A binder at this site on the Cu-Zn superoxide dismutase of an unclassified Caulobacter faced a mixed chemical problem. It had to cover exposed aromatic and aliphatic side chains, satisfy the backbone along a strand's edge, and accommodate nearby charges of both signs. All structures and binding effects described here were computed, so however plausible, they remain unmeasured predictions.

Target sequence: MAAAPAPAPAAKPAAAEPAPKPAATAELKDASGATVGTATIFEGPGGLLMRIEAGGIPSGWHGVHFHEKGVCTPPDFASAGAHIKAGDHLHGLLNPKGHEAGDLPNLWADGGGRVEMAVWSNSVSVKGAEGRPALLDADGSAVVIHANPDDQHNQPTGNSGGRIVCGVVKAAG

Starting binder, 83 residues: QDEDEEYERLPIDIELTKDGDNKPVLDEVYIYRDPESRVLFVEVRFNRKNKLSDEQLFKVLQKLYEYFAPKTDYEVNVSYIKR

The predicted pose of the binder on its target:
């Protein structure tokens, strides 16, 4: 009596995926409550892409993070809470004990205050895929741009300073 | 940038799918490997006037992630910053 061989798993090579539709967006507002831009978020396998387009941002480098609460109360945006955590990990993409799930590379604003950035994150998800914190959980999340560059190591925010832009992450509809 | 360290420039020409018309994909891809944090930073630079569509950005960054992730035990961080 011979057991039938299990079929070989036919893991087809990943075909080129069609362009994704946005899964979430955030309207970015400055401390006066004025809209300065948009974050657009696309869910993909094993991660997400966030695209940021903004204007009116002081020229230079700025820290940018996902924060744990979907509330952007001007002018200081303290309502957004802390960065989205990853267990005991400290803040910073350059920290050997890092990083937090909400940590992202710095954002560049040109001499005219314009920002165009995109980043792939494998640390968060829109709805909680594969143990990654969800941007759209019960408390929501926010995209926050800080006044100064994030040094990616010092606590709690890499000396990135005050929050100058905040946007509540909402499901794309 | 997080730091003013050396970047290894790679001449990677990542084909974008049928959203277009055979235009060149990227100007430059830079990588920086940080042994302390064990993060591999992959930065796309595009110094042309053309604005990348959401589809182009998704495909480029996802393909870069998928290219580098199996080749290292470092965490791969991929970004695009227009400068």
């Amino acid at each position: 009596m011979a057991a039938a061989p299990a079929p070989a798993p036919a893991a087809k090579p990943a075909a080129a995926e069609p362009a994704p539709k946005p899964a979430a967006t955030a309207e970015l507002k400055d401390a006066s409550g004025a809209t300065v831009g948009t974050a657009t978020i696309f869910e993909g396998p094993g991660g997400l892409l966030m695209r940021i387009e903004a204007g009116g941002i002081p020229s230079g480098w700025h820290g940018v993070h996902f924060h744990e609460k979907g509330v952007c109360t001007p002018p200081d945006f303290a309502s957004a809470g802390a960065h989205i955590k990853a267990g005991d990990h400290l803040h910073g993409l350059l920290n050997p004990k890092g990083h937090e799930a909400g940590d992202l590379p710095n954002l560049w604003a040109d001499g005219g205050g314009r920002v165009e950035m995109a980043v792939w994150s494998n640390s968060v998800s829109v709805k909680g895929a594969e143990g990654r914190p969800a941007l759209l959980d019960a408390d929501g999340s926010a995209v926050v741009i800080h006044a100064n560059p994030d040094d990616q190591h010092n606590q709690p925010t890499g000396n990135s300073g005050g929050r100058i832009v905040c946007g509540v992450v909402k499901a794309a509809g | 940038q997080d730091e003013d360290e050396e970047y290894e420039r790679l001449p990677i020409d990542i084909e974008l799918t049928k959203d277009g018309d055979n235009k060149p994909v990227l100007d430059e891809v830079y990588i920086y490997r940080d042994p302390e944090s064990r993060v591999l930073f992959v930065e796309v630079r595009f110094n042309r006037k053309n604005k990348l569509s959401d589809e182009q950005l998704f495909k480029v960054l996802q393909k870069l992630y998928e290219y580098f992730a199996p080749k290292t035990d470092y965490e791969v961080n991929v970004s695009y910053i227009k400068r």

## Variant 1: S37L

The binder's loop residue S37 hydrogen-bonded to the backbone of target L93 and rested against L94. Predicted binding for S37L was weaker than for the starting design. No reliable pose emerged, but leucine has no hydroxyl and probably forfeited that hydrogen bond.

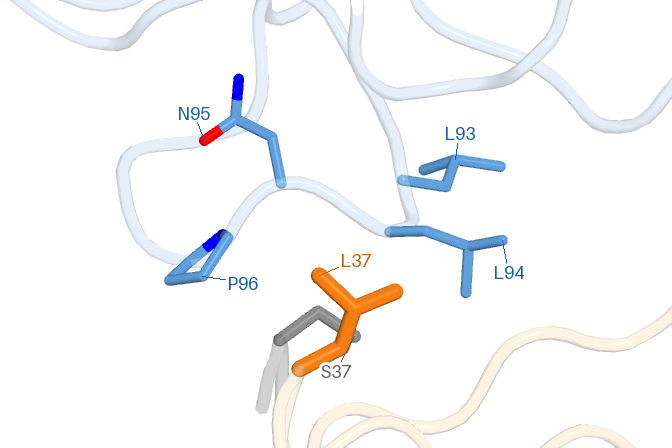
S37L overlaid on the earlier pose near target L93 and L94, with the old side chain gray, the new one orange and target residues blue. Each close-up shows one of several predicted models, with close polar atoms joined by dashes; some don't hold up in repeat predictions, and the text doesn't count them.

## Variant 2: K82R

Near the binder's C terminus, K82 met target E116 through backbone hydrogen bonding, packing and a salt bridge. When K82R was modeled, the complex was destabilized. Its geometry was uncertain; since the charge was conserved, arginine's shape may have been the difficulty.

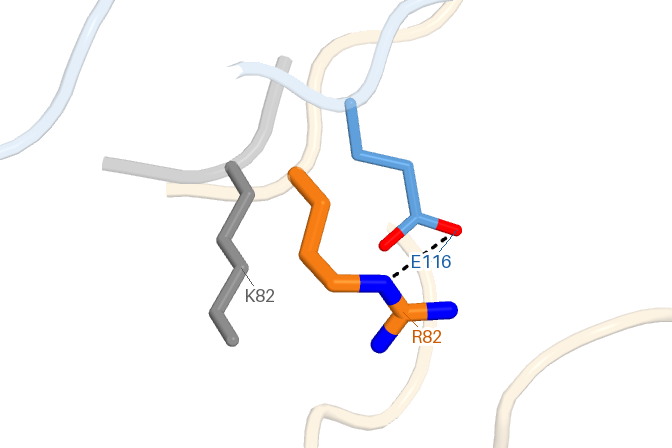
K82R beside target E116.

## Variant 3: K51Y

Binder K51, in a loop, formed a salt bridge with target E53 while lying near the like charge of target R51. The K51Y variant was predicted to bind worse. It could not be placed with confidence, though losing the positive partner for E53 would be a reasonable explanation.

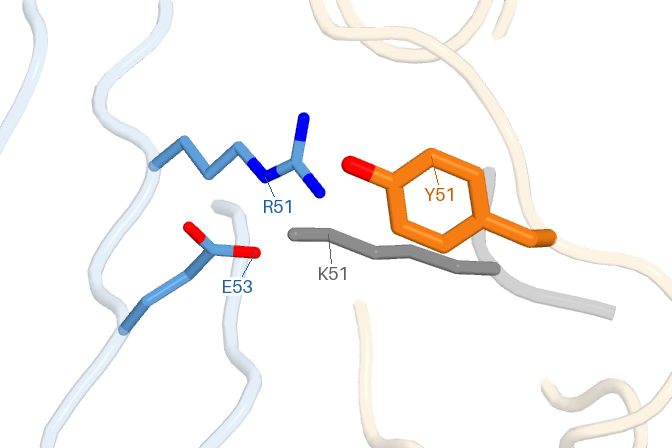
K51Y overlaid on the earlier pose near target R51 and E53.

## Variant 4: F58S

From the binder's first helix, F58 lay against target P20, F42, L49 and W120. Changing it to serine impaired predicted binding. The pose was unresolved, but so small a side chain presumably left this hydrophobic patch uncovered.

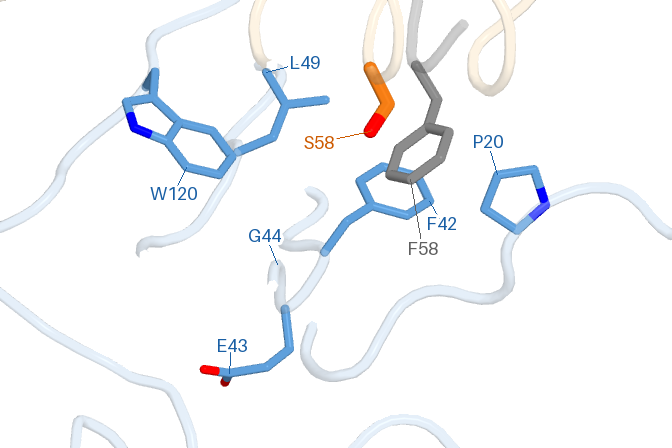
F58S among target P20, F42, L49 and W120.

## Variant 5: E36R, F58W and I81V

Binder E36 grazed target P96, F58 covered the hydrophobic patch, and I81 in the fourth strand leaned on target W61 and W108. With E36R, F58W and I81V together, computed binding fell below the starting design's. No dependable pose resulted. Tryptophan may have crowded the patch, or valine fallen short, but the effects could not be separated.

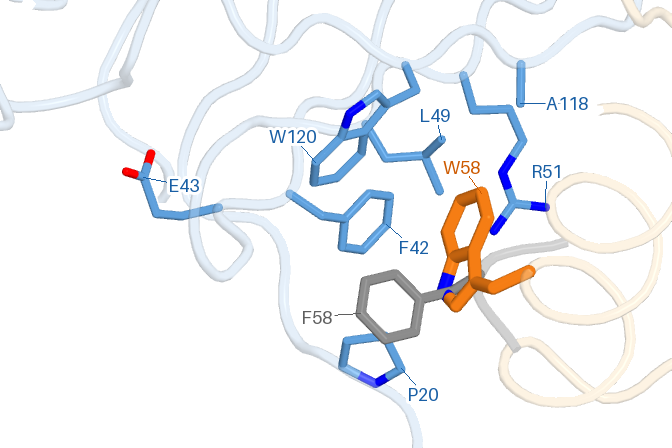
F58W among target P20, F42, L49 and W120.

## Variant 6: F58Q

F58Q replaced the binder's ring against target F42, L49 and W120 with an amide. The modeled complex was destabilized, and its arrangement was unclear. Glutamine reaches farther than serine, so the two results suggested that length could not substitute for nonpolar surface.

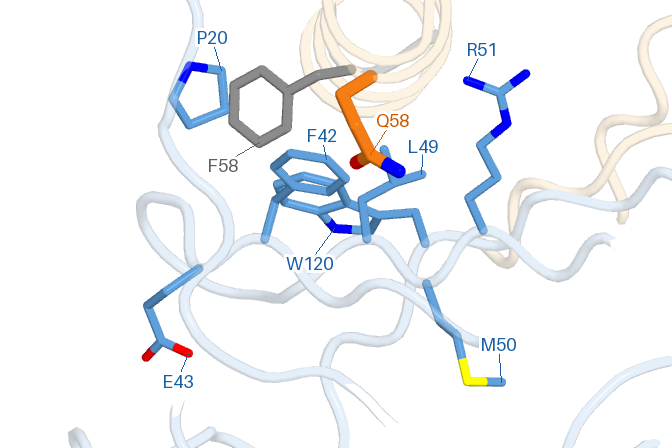
F58Q overlaid on the earlier pose near target F42, L49 and W120.

## Variant 7: F58L, V78T and I81K

This variant combined F58L at the hydrophobic patch, V78T where the binder's backbone paired with target W120, and I81K against target W61 and W108. It was predicted to bind less well than the starting design. No trustworthy pose was obtained. Each mutation reduced hydrophobic bulk or added polarity, and any could have contributed.

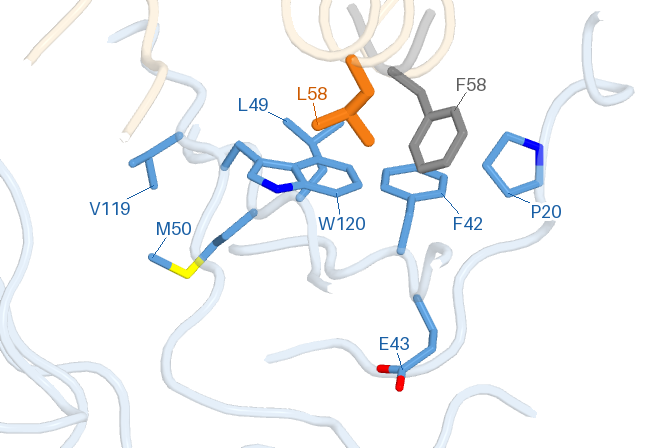
F58L overlaid on the earlier pose near target F42, L49 and W120.

## Variant 8: K51R

K51R exchanged the binder's lysine, paired with target E53 and close to target R51, for arginine. Predicted binding was greatly enhanced, making this the best design so far and the parent of the next variants. The new arginine kept the salt bridge and also packed against target R51. Flat guanidinium groups can stack despite their like charges, which may explain why arginine suited a position where neutral tyrosine had not.

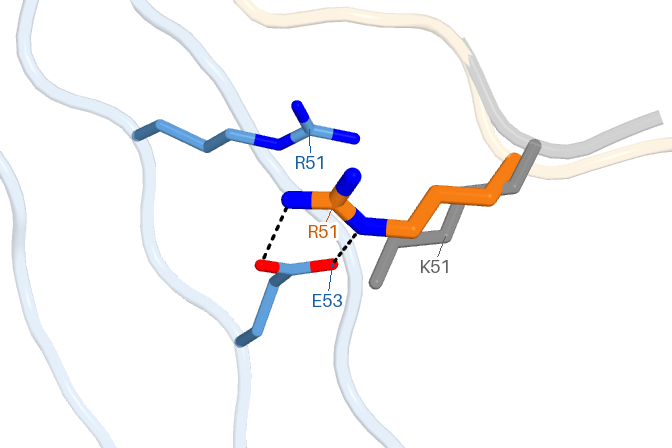
K51R beside target R51 and E53.

## Variant 9: N77E

N77, in the binder's fourth strand, sat against target P105. Binding for N77E was predicted to be far weaker than for the best design so far. The model gave no firm pose, but a longer, charged side chain may have been costly to bury beside proline.

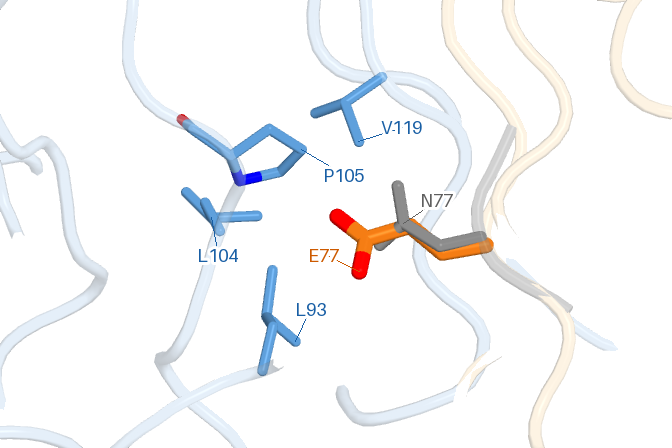
N77E overlaid on the earlier pose near target L93, P105 and V119.

## Variant 10: I81R

In the K51R design, binder I81 contacted target W61. When I81R was modeled, the complex was strongly destabilized, with no clear placement. Arginine can lie against tryptophan, but this spot apparently preferred a compact hydrophobic group, consistent with the earlier variant containing I81K.

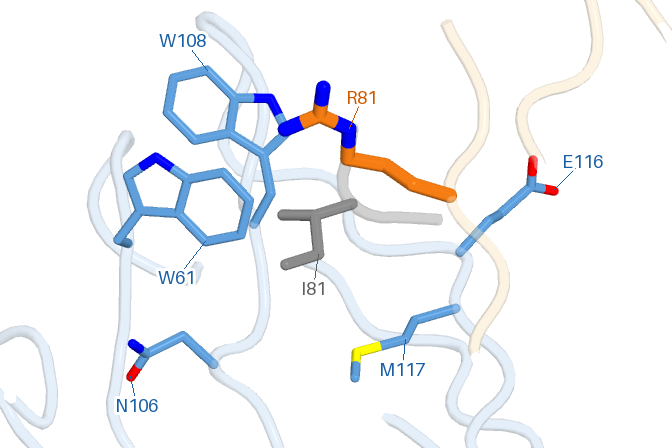
I81R near target W61, W108 and E116.

## Variant 11: Y65N, S79G and K82R

The binder's helical Y65 touched target W120 and N122, hydrogen-bonding to the latter; S79 met target V119, and K82 paired with target E116. The variant combining Y65N, S79G and K82R was predicted to bind far worse. Its pose was unreliable. K82R had already been unfavorable alone, and glycine may have loosened the strand, so little could be concluded about Y65N.

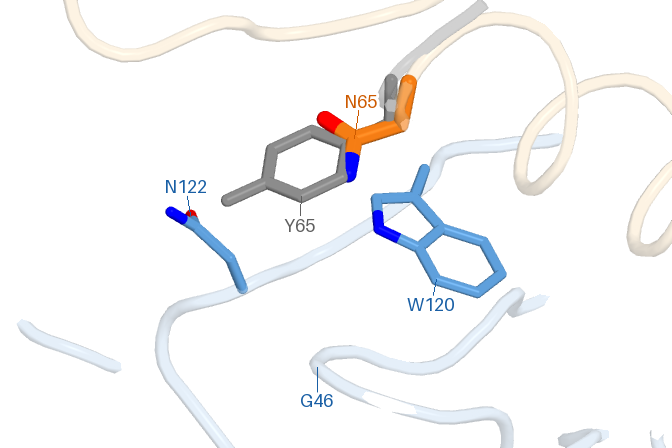
Y65N overlaid on the earlier pose near target W120 and N122.

## Variant 12: D19K

D19K reversed the charge of a binder loop residue that had no persistent target contact. Predicted binding was impaired. The lysine made no lasting contact either, so the interface contacts offered no explanation.

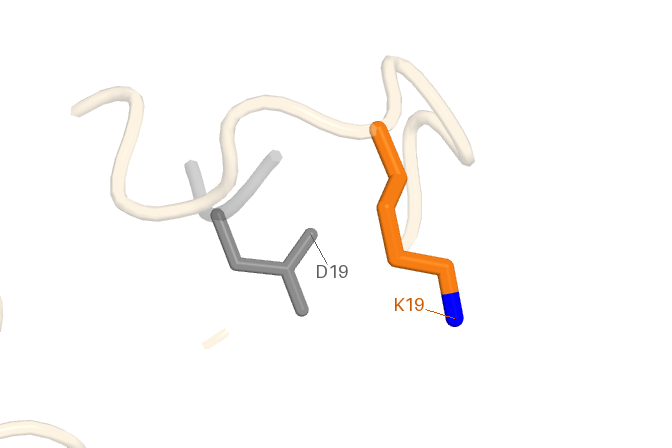
D19K, with the old binder overlaid on the new pose and no target residue near enough to draw.

## Variant 13: L57K, I81T and K82I

The binder's helical L57 packed against target R51 and A118, I81 against target W61, and K82 against target E116. With L57K, I81T and K82I, computed binding dropped far below that of the best design so far. No convincing pose was found. A charge beside target R51, poorer cover for W61 and loss of the E116 salt bridge were all possible causes.

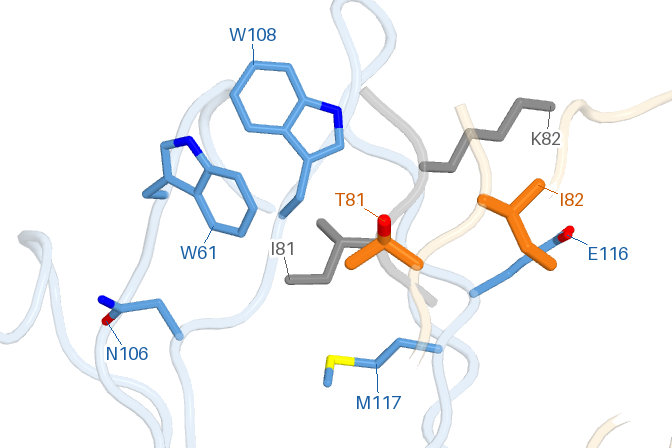
I81T and K82I near target W61, W108 and E116.

## Variant 14: S37L, Q62R and K82R

Binder S37 contacted target L93 and L94, the helical Q62 touched target W120, and K82 engaged target E116. When S37L, Q62R and K82R were modeled together, the complex was greatly destabilized and its geometry uncertain. Both S37L and K82R had been unfavorable alone, leaving the effect of Q62R unknown.

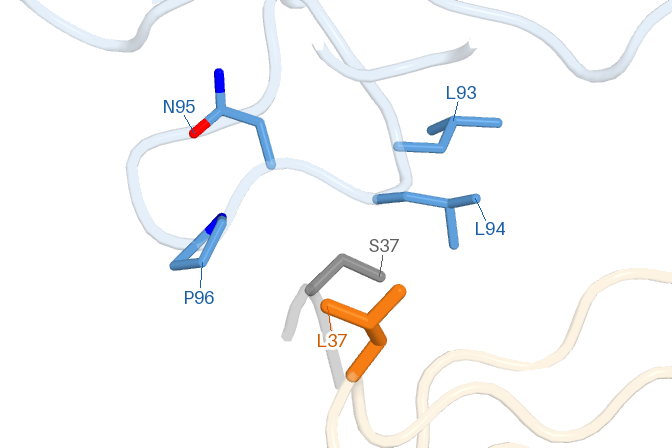
S37L beside target L93, L94 and P96.

## Variant 15: S37L

Here S37L was added alone to the K51R design, where the binder's serine still bonded to the backbone of target L93 and touched L94. The variant was predicted to bind much more weakly, and again lacked a credible pose. Seen in both backgrounds, the penalty suggested that this target loop favored a small hydrogen-bonding partner despite its leucines.

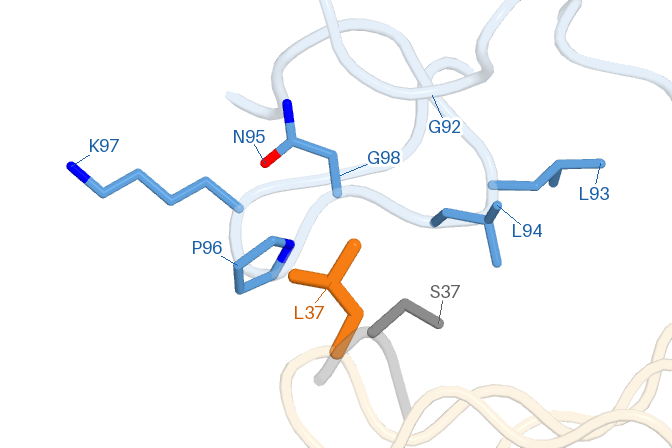
S37L overlaid on the earlier pose along the target loop from G92 to G98.

## Variant 16: L57S

L57S shortened the binder's leucine lying against target R51 and A118. A large impairment of predicted binding followed. The pose was indeterminate, but serine presumably could not fill the space between the alanine and the arginine's aliphatic stem.

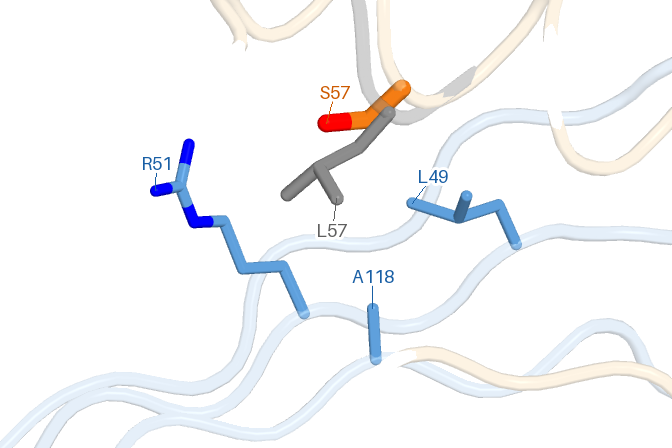
L57S overlaid on the earlier pose near target L49, R51 and A118.

## Variant 17: D34L, E36K and S53A

D34, in the binder's second strand, packed on target L94, while loop residues E36 and S53 only brushed target P96 and R51, respectively. With D34L, E36K and S53A, predicted binding was lower than for the best design so far. L34 scarcely reached L94, and K36 and A53 remained marginal. Binder S37 switched its hydrogen bond from the backbone of L93 to that of L94, and binder N77 lost contact with P105. The binder may have shifted against these loops, though no single mutation could be blamed.

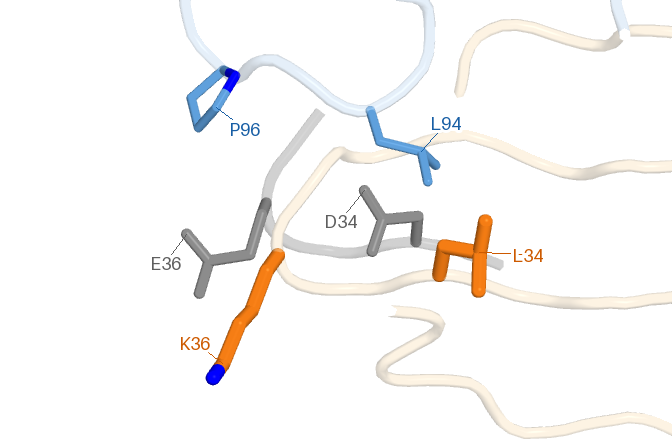
D34L and E36K near target L94 and P96.

## Variant 18: Y65N, P70E and S79T

Binder Y65 contacted target W120 and N122, P70 in the same helix had no steady target contact, and S79 touched target V119. When Y65N, P70E and S79T were modeled together, the complex was stabilized, and all three were kept.

N65 preserved the W120 packing and the hydrogen bond to N122, T79 packed on target M117, and E70 made no regular contact. Binder Q62 regained contact with target P45, and the backbone of binder V76 gained a hydrogen bond to N122. The smaller asparagine may have allowed a closer fit, threonine favors strands, and removing proline may have helped the helix, but none was tested alone.

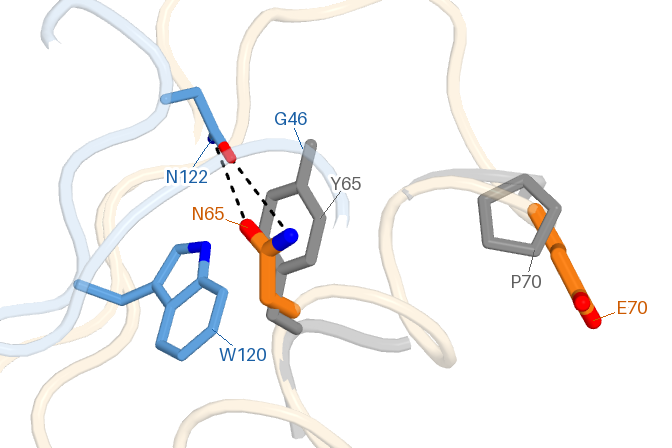
Y65N and P70E, shown with target G46, W120 and N122.

## The best design and what the target favors

The best design overall carried K51R, Y65N, P70E and S79T. Its interface was modeled with confidence, and its predicted binding was far better than the starting design's.

Final binder: QDEDEEYERLPIDIELTKDGDNKPVLDEVYIYRDPESRVLFVEVRFNRKNRLSDEQLFKVLQKLNEYFAEKTDYEVNVTYIKR

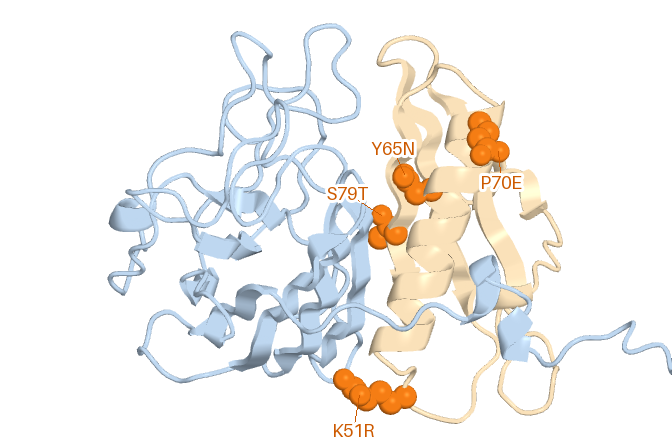
The whole final complex, with the target pale blue, the binder pale orange and side chains differing from the start shown as orange spheres.

The predictions favor a binder whose fourth strand pairs, through the backbones of V78, Y80 and K82, with target W120, A118 and E116. Alongside it, the helix should present hydrophobic side chains: phenylalanine at 58 over target F42, L49 and W120, and leucines at 57 and 61 against target A118. Isoleucine at binder position 81 suits target W61 and W108.

Among the binder's polar positions, the clearest predicted gain came from arginine at 51, bridging to target E53 and packing on target R51. The models also favor serine at 37 for the backbone of target L93, asparagine over glutamate at 77, and lysine over arginine at 82, although the final model lacked that lysine's salt bridge. N65, E70 and T79 are supported only as a set. The predictions argue against small polar side chains at binder positions 57 and 58, glutamine at 58, leucine at 37, tyrosine at 51, and a positive charge at 81.